# Nanobody substitutions at an interface with GreB

The target was transcription elongation factor GreB.

Target sequence: MNKAFVKESERDDDDDLPEAQALPAGTRNYMTPEGYARLRDELAHLMNVERPSVVQVVSWAASNGDRSENGDYLYGKKRLREIDRRMRFLTKRLDIAEVVDASLQPNRDQIFFGATVVYAGKSGEAQRVSIVGVDEAEPLAGKISWISPVARALIKAREGDTVTLRTPGGVEALDILEVHYPEPAVE

Starting nanobody, numbered sequentially along the chain: EVQLVESGGGVVQPGGSLRLSCAASGFTIMLWGMSWVRQAPGKGPEWVSSIRPISGSTLYADSVKGRFTISRDNSKNTLYLQMNSLRPEDTALYYCARDRPYNPGRGFAYSSQGTLVTVSS

The predicted pose of the binder on its target:
Amino acid sequence: MNKAFVKESERDDDDDLPEAQALPAGTRNYMTPEGYARLRDELAHLMNVERPSVVQVVSWAASNGDRSENGDYLYGKKRLREIDRRMRFLTKRLDIAEVVDASLQPNRDQIFFGATVVYAGKSGEAQRVSIVGVDEAEPLAGKISWISPVARALIKAREGDTVTLRTPGGVEALDILEVHYPEPAVE
Amino acid sequence: EVQLVESGGGVVQPGGSLRLSCAASGFTIMLWGMSWVRQAPGKGPEWVSSIRPISGSTLYADSVKGRFTISRDNSKNTLYLQMNSLRPEDTALYYCARDRPYNPGRGFAYSSQGTLVTVSS
């Protein structure tokens, strides 16, 4: 059976997948408790459900004919590499994560990681954003990475402050209207 | 349903060794902080050792450093406590606990019933 090693071309197939965004050097991996749980649950699902299922499909397809021309085999092998790549990413990010419970923030009028901020810029319309970890960003849902330009402009400012957002397109004043944190758990 | 079941307790002479096991079900042990806790007769609970999720970094109470070793086998979903150079003051009910997935050793959401370790005669 001539299957000692996977061809280098199959490792090159990983070049077709988006590279996971690396953290800038020296950047902490802050994460909300909810974000940590979501990534942990995804890793658990890949480990316990998704990967075993794909392994079964690949093994079954391998028994049915020439592997180089078996579409189910080739598709399954590609899917398995995608899963393994995602699992490695999640494992690394969870291992270096520093979970910050924003409900415990004592300076609740000052903007730190985990704050929800209402501010007004040039348009005068209020914007609502939550400052979250790099792996939790969803800008269309108002969740911005703590290292994004907007978050960097807001961090350490207080309710009532005006801060400067600097972009390649110019300078914009942001008026900080409200700062919110989750309330601590009630016993 | 999260379950933790210990085994390996018993009676041992001073200077002896025991290995406790804690079989976990309903969750993946590698992804959580895990701890050993003991309760001596007439005393409150005492934290013994913890293992961090993923990396598996270990922490020990000063009273057991150098004598006890916490470990896990991810393929068996099982936590272990190797107890060497046992002393009479190590006599206690030993139980395992699932800790928060971050900052293990500071609290637990689930614990097992416990297995008795007696160091005497």
């Amino acid at each position: 059976m001539n299957k000692a090693f996977v061809k280098e071309s199959e490792r090159d197939d990983d070049d077709d997948l988006p590279e996971a965004q690396a953290l800038p050097a020296g950047t902490r991996n802050y994460m909300t408790p909810e974000g940590y749980a979501r990534l942990r649950d995804e890793l658990a699902h890949l480990m316990n459900v998704e990967r075993p299922s794909v392994v079964q499909v690949v093994s079954w397809a391998a028994s049915n004919g020439d592997r180089s021309e078996n579409g189910d085999y080739l598709y399954g092998k590609k899917r398995l590499r995608e899963i393994d790549r995602r699992m490695r990413f999640l494992t690394k990010r969870l291992d270096i994560a520093e979970v910050v419970d924003a409900s415990l923030q004592p300076n609740r009028d000052q903007i730190f990681f985990g704050a929800t901020v209402v501010y007004a810029g040039k348009s005068g319309e209020a914007q609502r954003v939550s400052i979250v970890g790099v792996d939790e960003a969803e800008p269309l849902a108002g969740k911005i990475s703590w290292i994004s330009p907007v978050a960097r402009a807001l961090i350490k400012a207080r309710e009532g402050d005006t801060v400067t957002l600097r972009t390649p397109g110019g300078v914009e004043a942001l008026d900080i209207l409200e700062v919110h944190y989750p309330e601590p758990a009630v016993e | 349903e999260v379950q933790l079941v210990e085994s390996g307790g018993g009676v041992v002479q001073p200077g002896g060794s025991l290995r406790l096991s804690c079989a976990a079900s309903g969750f993946t042990i590698m992804l959580w902080g895990m701890s050993w806790v003991r309760q001596a007769p007439g005393k409150g609970p005492e934290w013994v050792s913890s293992i961090r999720p993923i990396s598996g970094s270990t922490l020990y109470a000063d009273s057991v450093k150098g004598r006890f070793t916490i470990s896990r086998d991810n393929s068996k979903n099982t936590l272990y406590l190797q107890m060497n150079s046992l002393r009479p003051e190590d006599t206690a009910l030993y139980y395992c606990a699932r800790d928060r997935p971050y900052n293990p050793g500071r609290g637990f959401a689930y614990s097992s019933q416990g297995t008795l370790v007696t160091v005497s005669s």

All structures and binding outcomes here were computed, and only experiments could confirm them.

## 1. Trp32Gln and Ser55Tyr

Trp32Gln with Ser55Tyr made the nanobody far less likely to bind, by the model, than its parent, the starting design. Trp32 in CDR1 had rested against target Arg40, while Ser55 in CDR2 had made a backbone hydrogen bond to target Asp95. No reliable pose emerged. Removing the aromatic surface beside the arginine may have hurt, but either substitution could have been responsible.

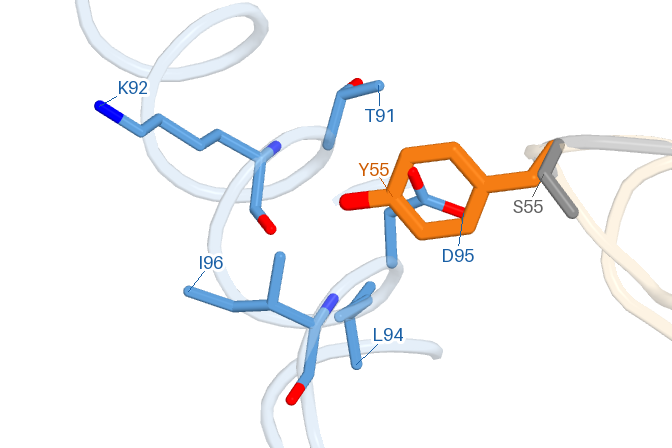
Ser55Tyr laid onto the parent's pose near target Thr91, Lys92 and Asp95, with the old side chain gray, the new one orange and target residues blue. Dashes in these pictures mark polar contacts in a single prediction; the text goes by what most predictions agree on, which may be fewer bonds.

## 2. Ser55Asn and Tyr102Phe

The model rated binding far less likely after Ser55Asn and Tyr102Phe. In the parent, Ser55 bonded to target Asp95, and Tyr102 in CDR3 lay against Val99 in a target loop. Phenylalanine kept the ring without its hydroxyl, and asparagine lengthened a polar side chain. The complex was too uncertain to separate their effects.

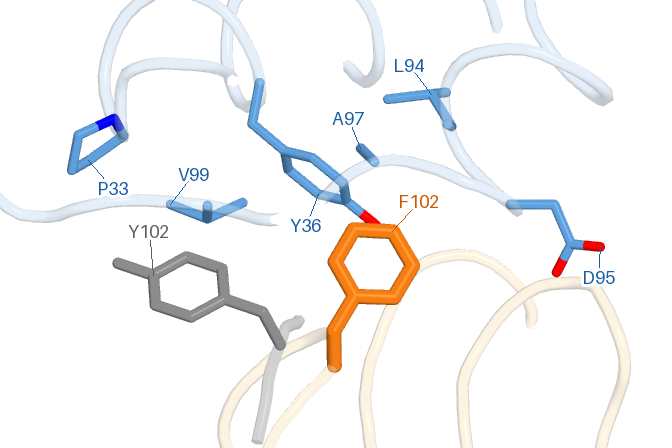
Tyr102Phe laid onto the parent's pose near target Pro33, Tyr36 and Val99.

## 3. Ile54Tyr

Ile54Tyr alone lowered the predicted likelihood of binding. Ile54 in CDR2 had packed against Leu94 and Asp95 on a target helix. The design could not be placed confidently, so a poor fit for the larger ring remained an inference.

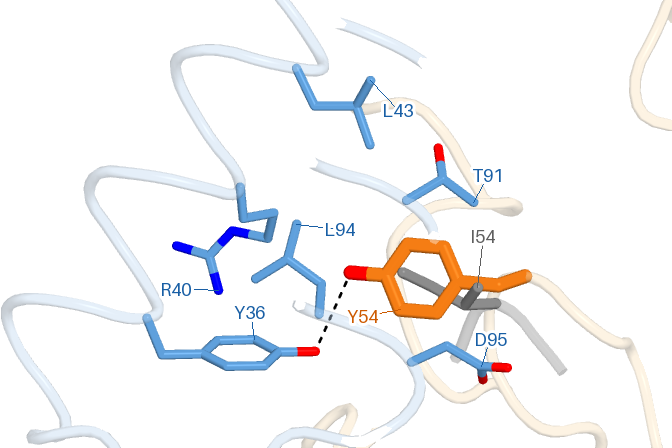
Ile54Tyr with target Leu43, Thr91, Leu94 and Asp95.

## 4. Pro53Tyr and Pro101Tyr

With Pro53Tyr and Pro101Tyr, the design was far less likely to bind in the model. Pro53 had only grazed target Tyr36 and Asp95, whereas Pro101 had sat against that tyrosine. Exchanging two constrained residues for large aromatics may have crowded the site or reshaped CDR2 and CDR3, though there was no dependable pose to check.

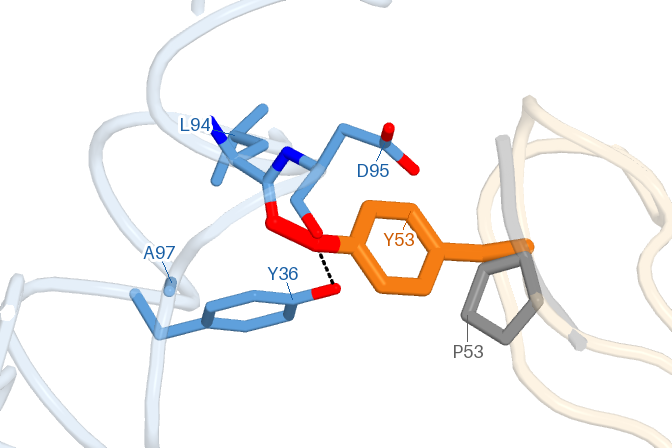
Pro53Tyr with target Tyr36, Asp95 and Ala97.

## 5. Trp32Tyr and Ser55Lys

Pairing Trp32Tyr with Ser55Lys made predicted binding less likely. The ring that had met target Arg40 became smaller, and the serine bonded to target Asp95 became long and positive. Lysine can pair with aspartate, but the uncertain pose gave no evidence that it did.

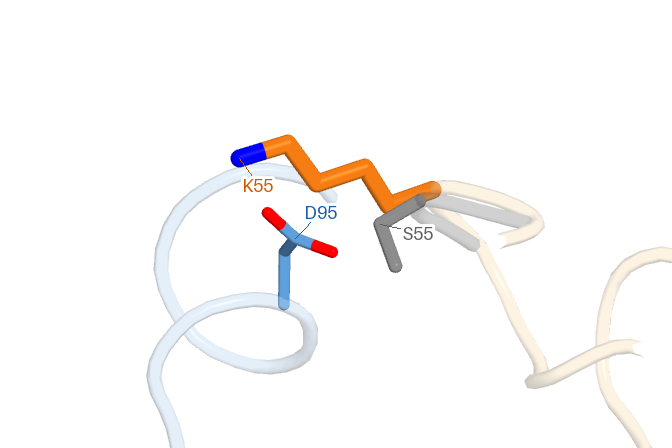
Ser55Lys with target Asp95.

## 6. Pro53Ala and Pro101Asn

Pro53Ala and Pro101Asn left the modelled likelihood of binding about the same. Ala53 still brushed target Asp95, while Asn101 only skimmed target Tyr36 and Arg40, giving up proline's packing. Binder Tyr102 gained contact with target Tyr36, and binder Ile54 lost it with target Leu94. These shifts may have offset each other, and neither proline appeared essential. The starting design remained the parent.

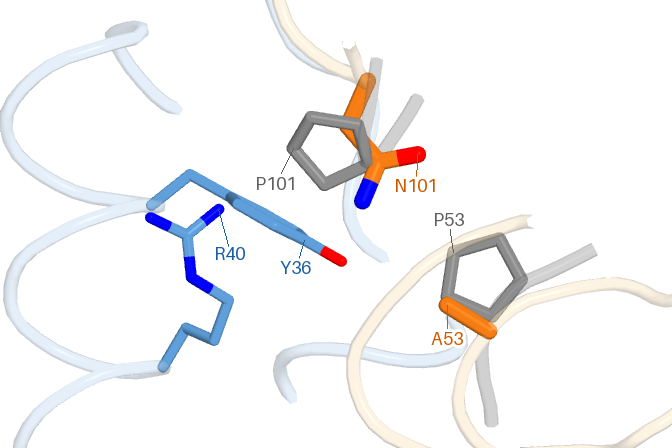
Pro101Asn and Pro53Ala with target Tyr36 and Arg40.

## 7. Leu31Ile and Ile54Met

Leu31Ile plus Ile54Met was far less likely to bind, according to the model. Leu31 in CDR1 had nestled among the target's helical Arg40, Leu43, Ala44 and Met47, and Ile54 had met target Leu94 and Asp95. Both replacements stayed hydrophobic, yet no trustworthy pose resulted, suggesting that shape mattered at one or both positions.

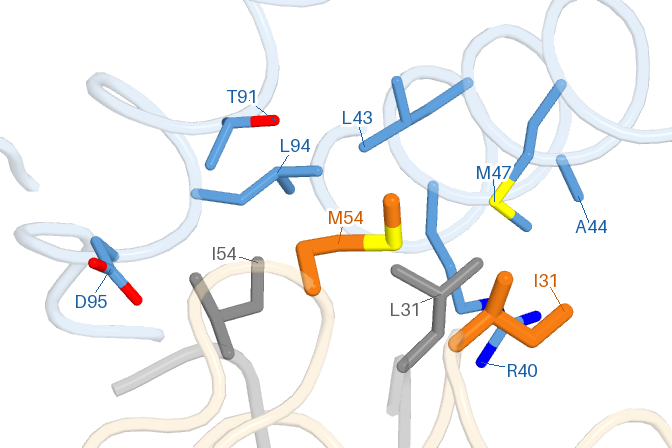
Leu31Ile and Ile54Met with target Arg40, Leu43, Met47 and Leu94.

## 8. Ile54Pro and Ala109Asp

Ile54Pro with Ala109Asp was more likely to bind, by the model, and became the parent. Pro54 kept isoleucine's contacts with target Leu94 and Asp95 and added Leu43 and Thr91. Its compact ring may have fitted the helical surface while steadying CDR2. Binder position 109, late in CDR3, had no consistent target contact before or after. The contacts pointed toward proline, although its contribution was not isolated.

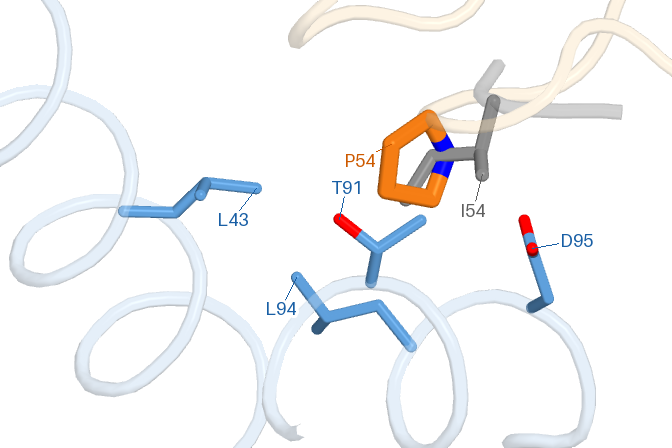
Ile54Pro with target Leu43, Thr91, Leu94 and Asp95.

## 9. Ser55Lys and Tyr102Leu

Against the new parent, Ser55Lys and Tyr102Leu made predicted binding far less likely. Ser55 had held target Asp95 through a backbone hydrogen bond and further hydrogen bonding, while Tyr102 had touched target Val99. Losing the serine hydroxyl or the aromatic ring could have mattered, but the binder's placement was unresolved.

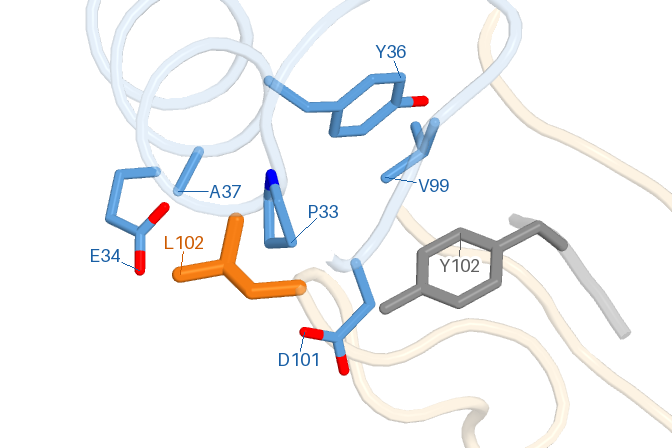
Tyr102Leu laid onto the parent's pose near target Pro33, Tyr36 and Val99.

## 10. Met30Ile and Tyr102Leu

Combining Met30Ile with Tyr102Leu sharply reduced the computed likelihood of binding. Met30 in CDR1 had leaned on target Met47, and Tyr102 on target Val99. No convincing pose was found. Another setback involving binder Tyr102 suggested that it mattered, though the branched isoleucine could also have fitted poorly.

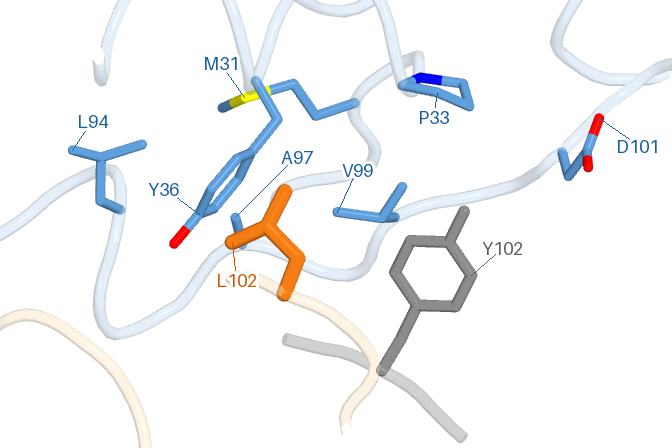
Tyr102Leu overlaid on the parent's pose among target Tyr36, Ala97 and Val99.

## 11. Ser55Arg

Ser55Arg was about as likely to bind as the parent in the model, and was not kept. Arginine replaced serine's hydrogen bonds with packing against target Lys92 and Asp95, while binder Pro54 lost contact with target Leu43. Repulsion from the nearby lysine may have offset the added packing.

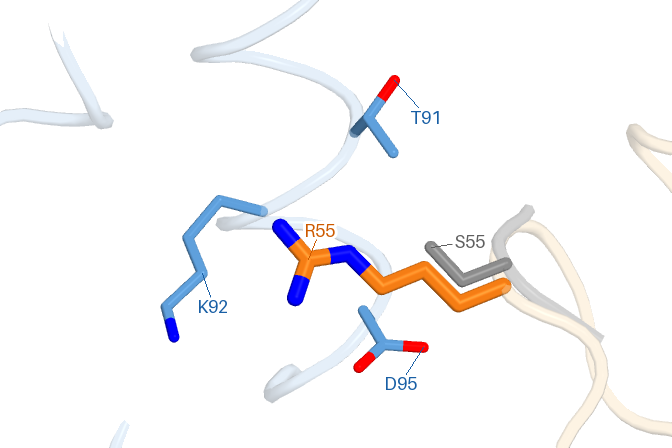
Ser55Arg with target Thr91, Lys92 and Asp95.

## 12. Ser55Leu

Ser55Leu made binding more likely, by the model, and was carried forward. Leucine gave up the hydrogen bonds to target Asp95 and instead lay against Thr91 and Asp95. The gain came even though binder Pro54 lost contact with target Leu43. Uncharged packing along this helix apparently more than compensated.

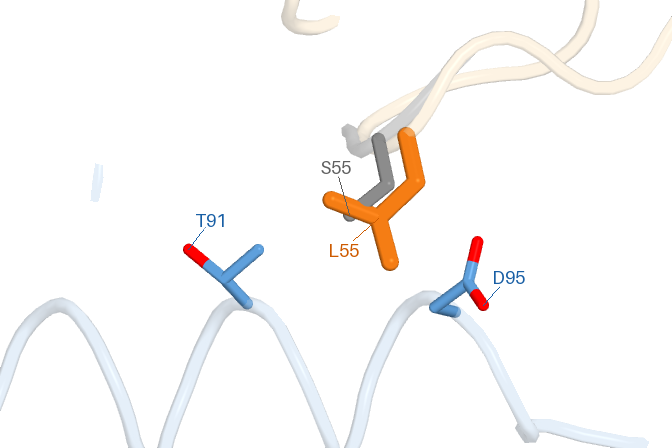
Ser55Leu with target Thr91 and Asp95.

## 13. Pro54Ile and Leu55Lys

The model judged Pro54Ile with Leu55Lys less likely to bind. Ile54 retained target Leu94 and Asp95, and Lys55 formed a salt bridge with that aspartate, but neither kept the contact with target Thr91. The charge pair seemed insufficient to repay the lost packing or loop rigidity.

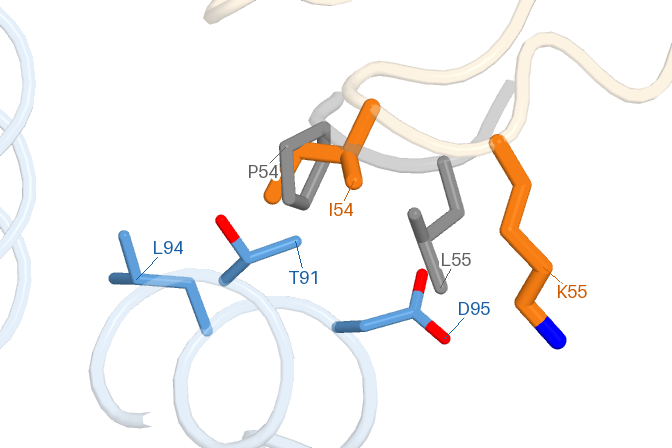
Pro54Ile and Leu55Lys with target Thr91, Leu94 and Asp95.

## 14. Trp32Tyr and Pro54Ile

After Trp32Tyr and Pro54Ile, predicted binding was far less likely. Tyr32 preserved the packing against target Arg40 and added a hydrogen bond to it. Ile54 met target Thr91 and Leu94 but lost Asp95. These modest contact changes did not explain so large a drop.

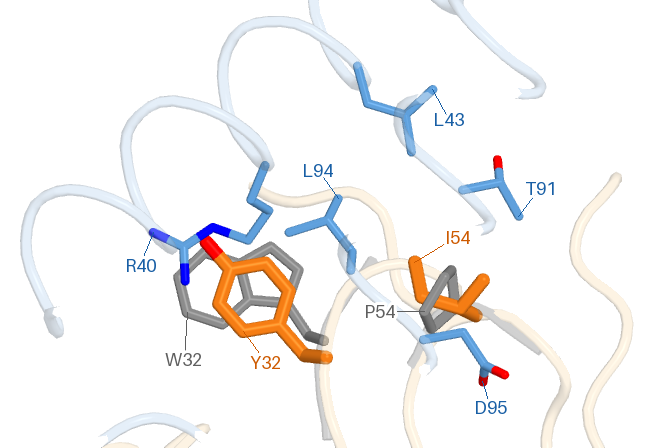
Pro54Ile and Trp32Tyr with target Arg40, Thr91, Leu94 and Asp95.

## 15. Arg52Asn and Tyr102Phe

Arg52Asn and Tyr102Phe gave a design far less likely to bind, by the model. Arg52 in CDR2 had lightly touched target Asp95 and Ala97, and Tyr102 had rested on target Val99. Losing a positive charge near the aspartate or losing the tyrosine hydroxyl could have been costly, but no credible pose was available to inspect.

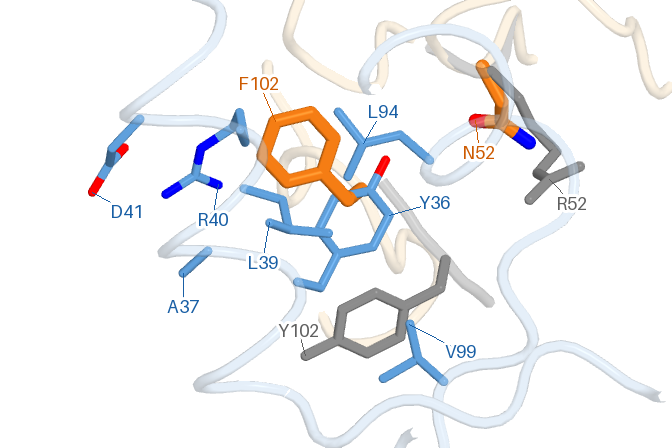
Tyr102Phe and Arg52Asn laid onto the parent's pose near target Tyr36, Arg40 and Val99.

## 16. Leu55Asn and Pro101Gly

Leu55Asn with Pro101Gly raised the modelled likelihood of binding, and both were kept. Asn55 lost leucine's contact with target Thr91 but stayed against Asp95 and restored a backbone hydrogen bond to it. Gly101 only grazed target Tyr36, where proline had packed. However, binder Tyr102 now met that ring, and binder Arg100 gained a backbone hydrogen bond to target Arg40. Glycine may have let CDR3 settle differently, although neither substitution was tested alone.

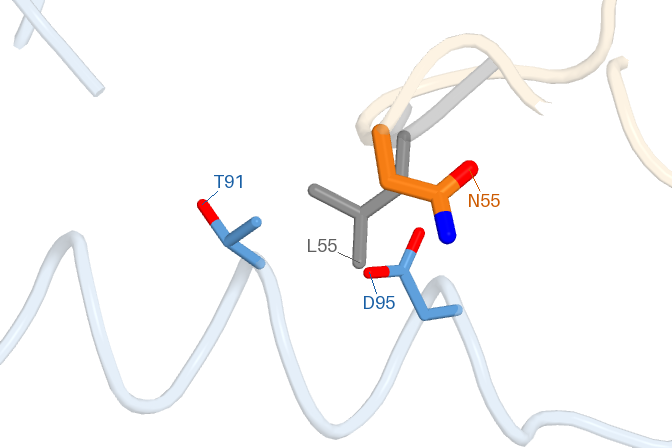
Leu55Asn with target Thr91 and Asp95.

## What the predictions favored

Design 16 ranked highest and was far more likely to bind than the start, by the model. Relative to the start, it carried Ile54Pro, Ser55Asn, Pro101Gly and Ala109Asp.

Final sequence: EVQLVESGGGVVQPGGSLRLSCAASGFTIMLWGMSWVRQAPGKGPEWVSSIRPPNGSTLYADSVKGRFTISRDNSKNTLYLQMNSLRPEDTALYYCARDRGYNPGRGFDYSSQGTLVTVSS

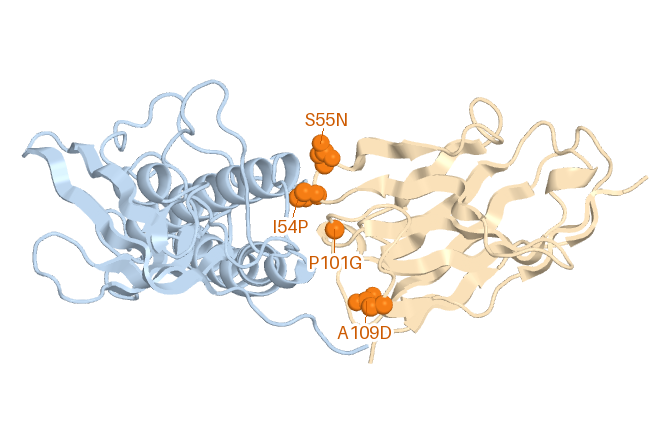
The final complex, with the target pale blue, the binder pale orange and side chains that differ from the start as orange spheres.

In CDR1, the predictions favored keeping a polar Thr28 bonded to target Asn48, an aliphatic Leu31 among target Arg40, Leu43, Ala44 and Met47, and the broad ring of Trp32 against target Arg40.

In CDR2, they favored a compact Pro54 against target Thr91, Leu94 and Asp95, followed by an uncharged residue able to pack against or hydrogen-bond to that aspartate. In CDR3, the preferred arrangement placed a flexible Gly101 between Arg100, with its backbone hydrogen bond to target Arg40, and an aromatic Tyr102 spanning target Tyr36 and Val99.

The predictions argued against tyrosine at binder position 54 and showed no benefit from positive charge at 55. Every design replacing binder Leu31, Trp32 or Tyr102 fared worse, even with similar side chains. Each also carried another substitution, so the case for preserving those residues remained an inference.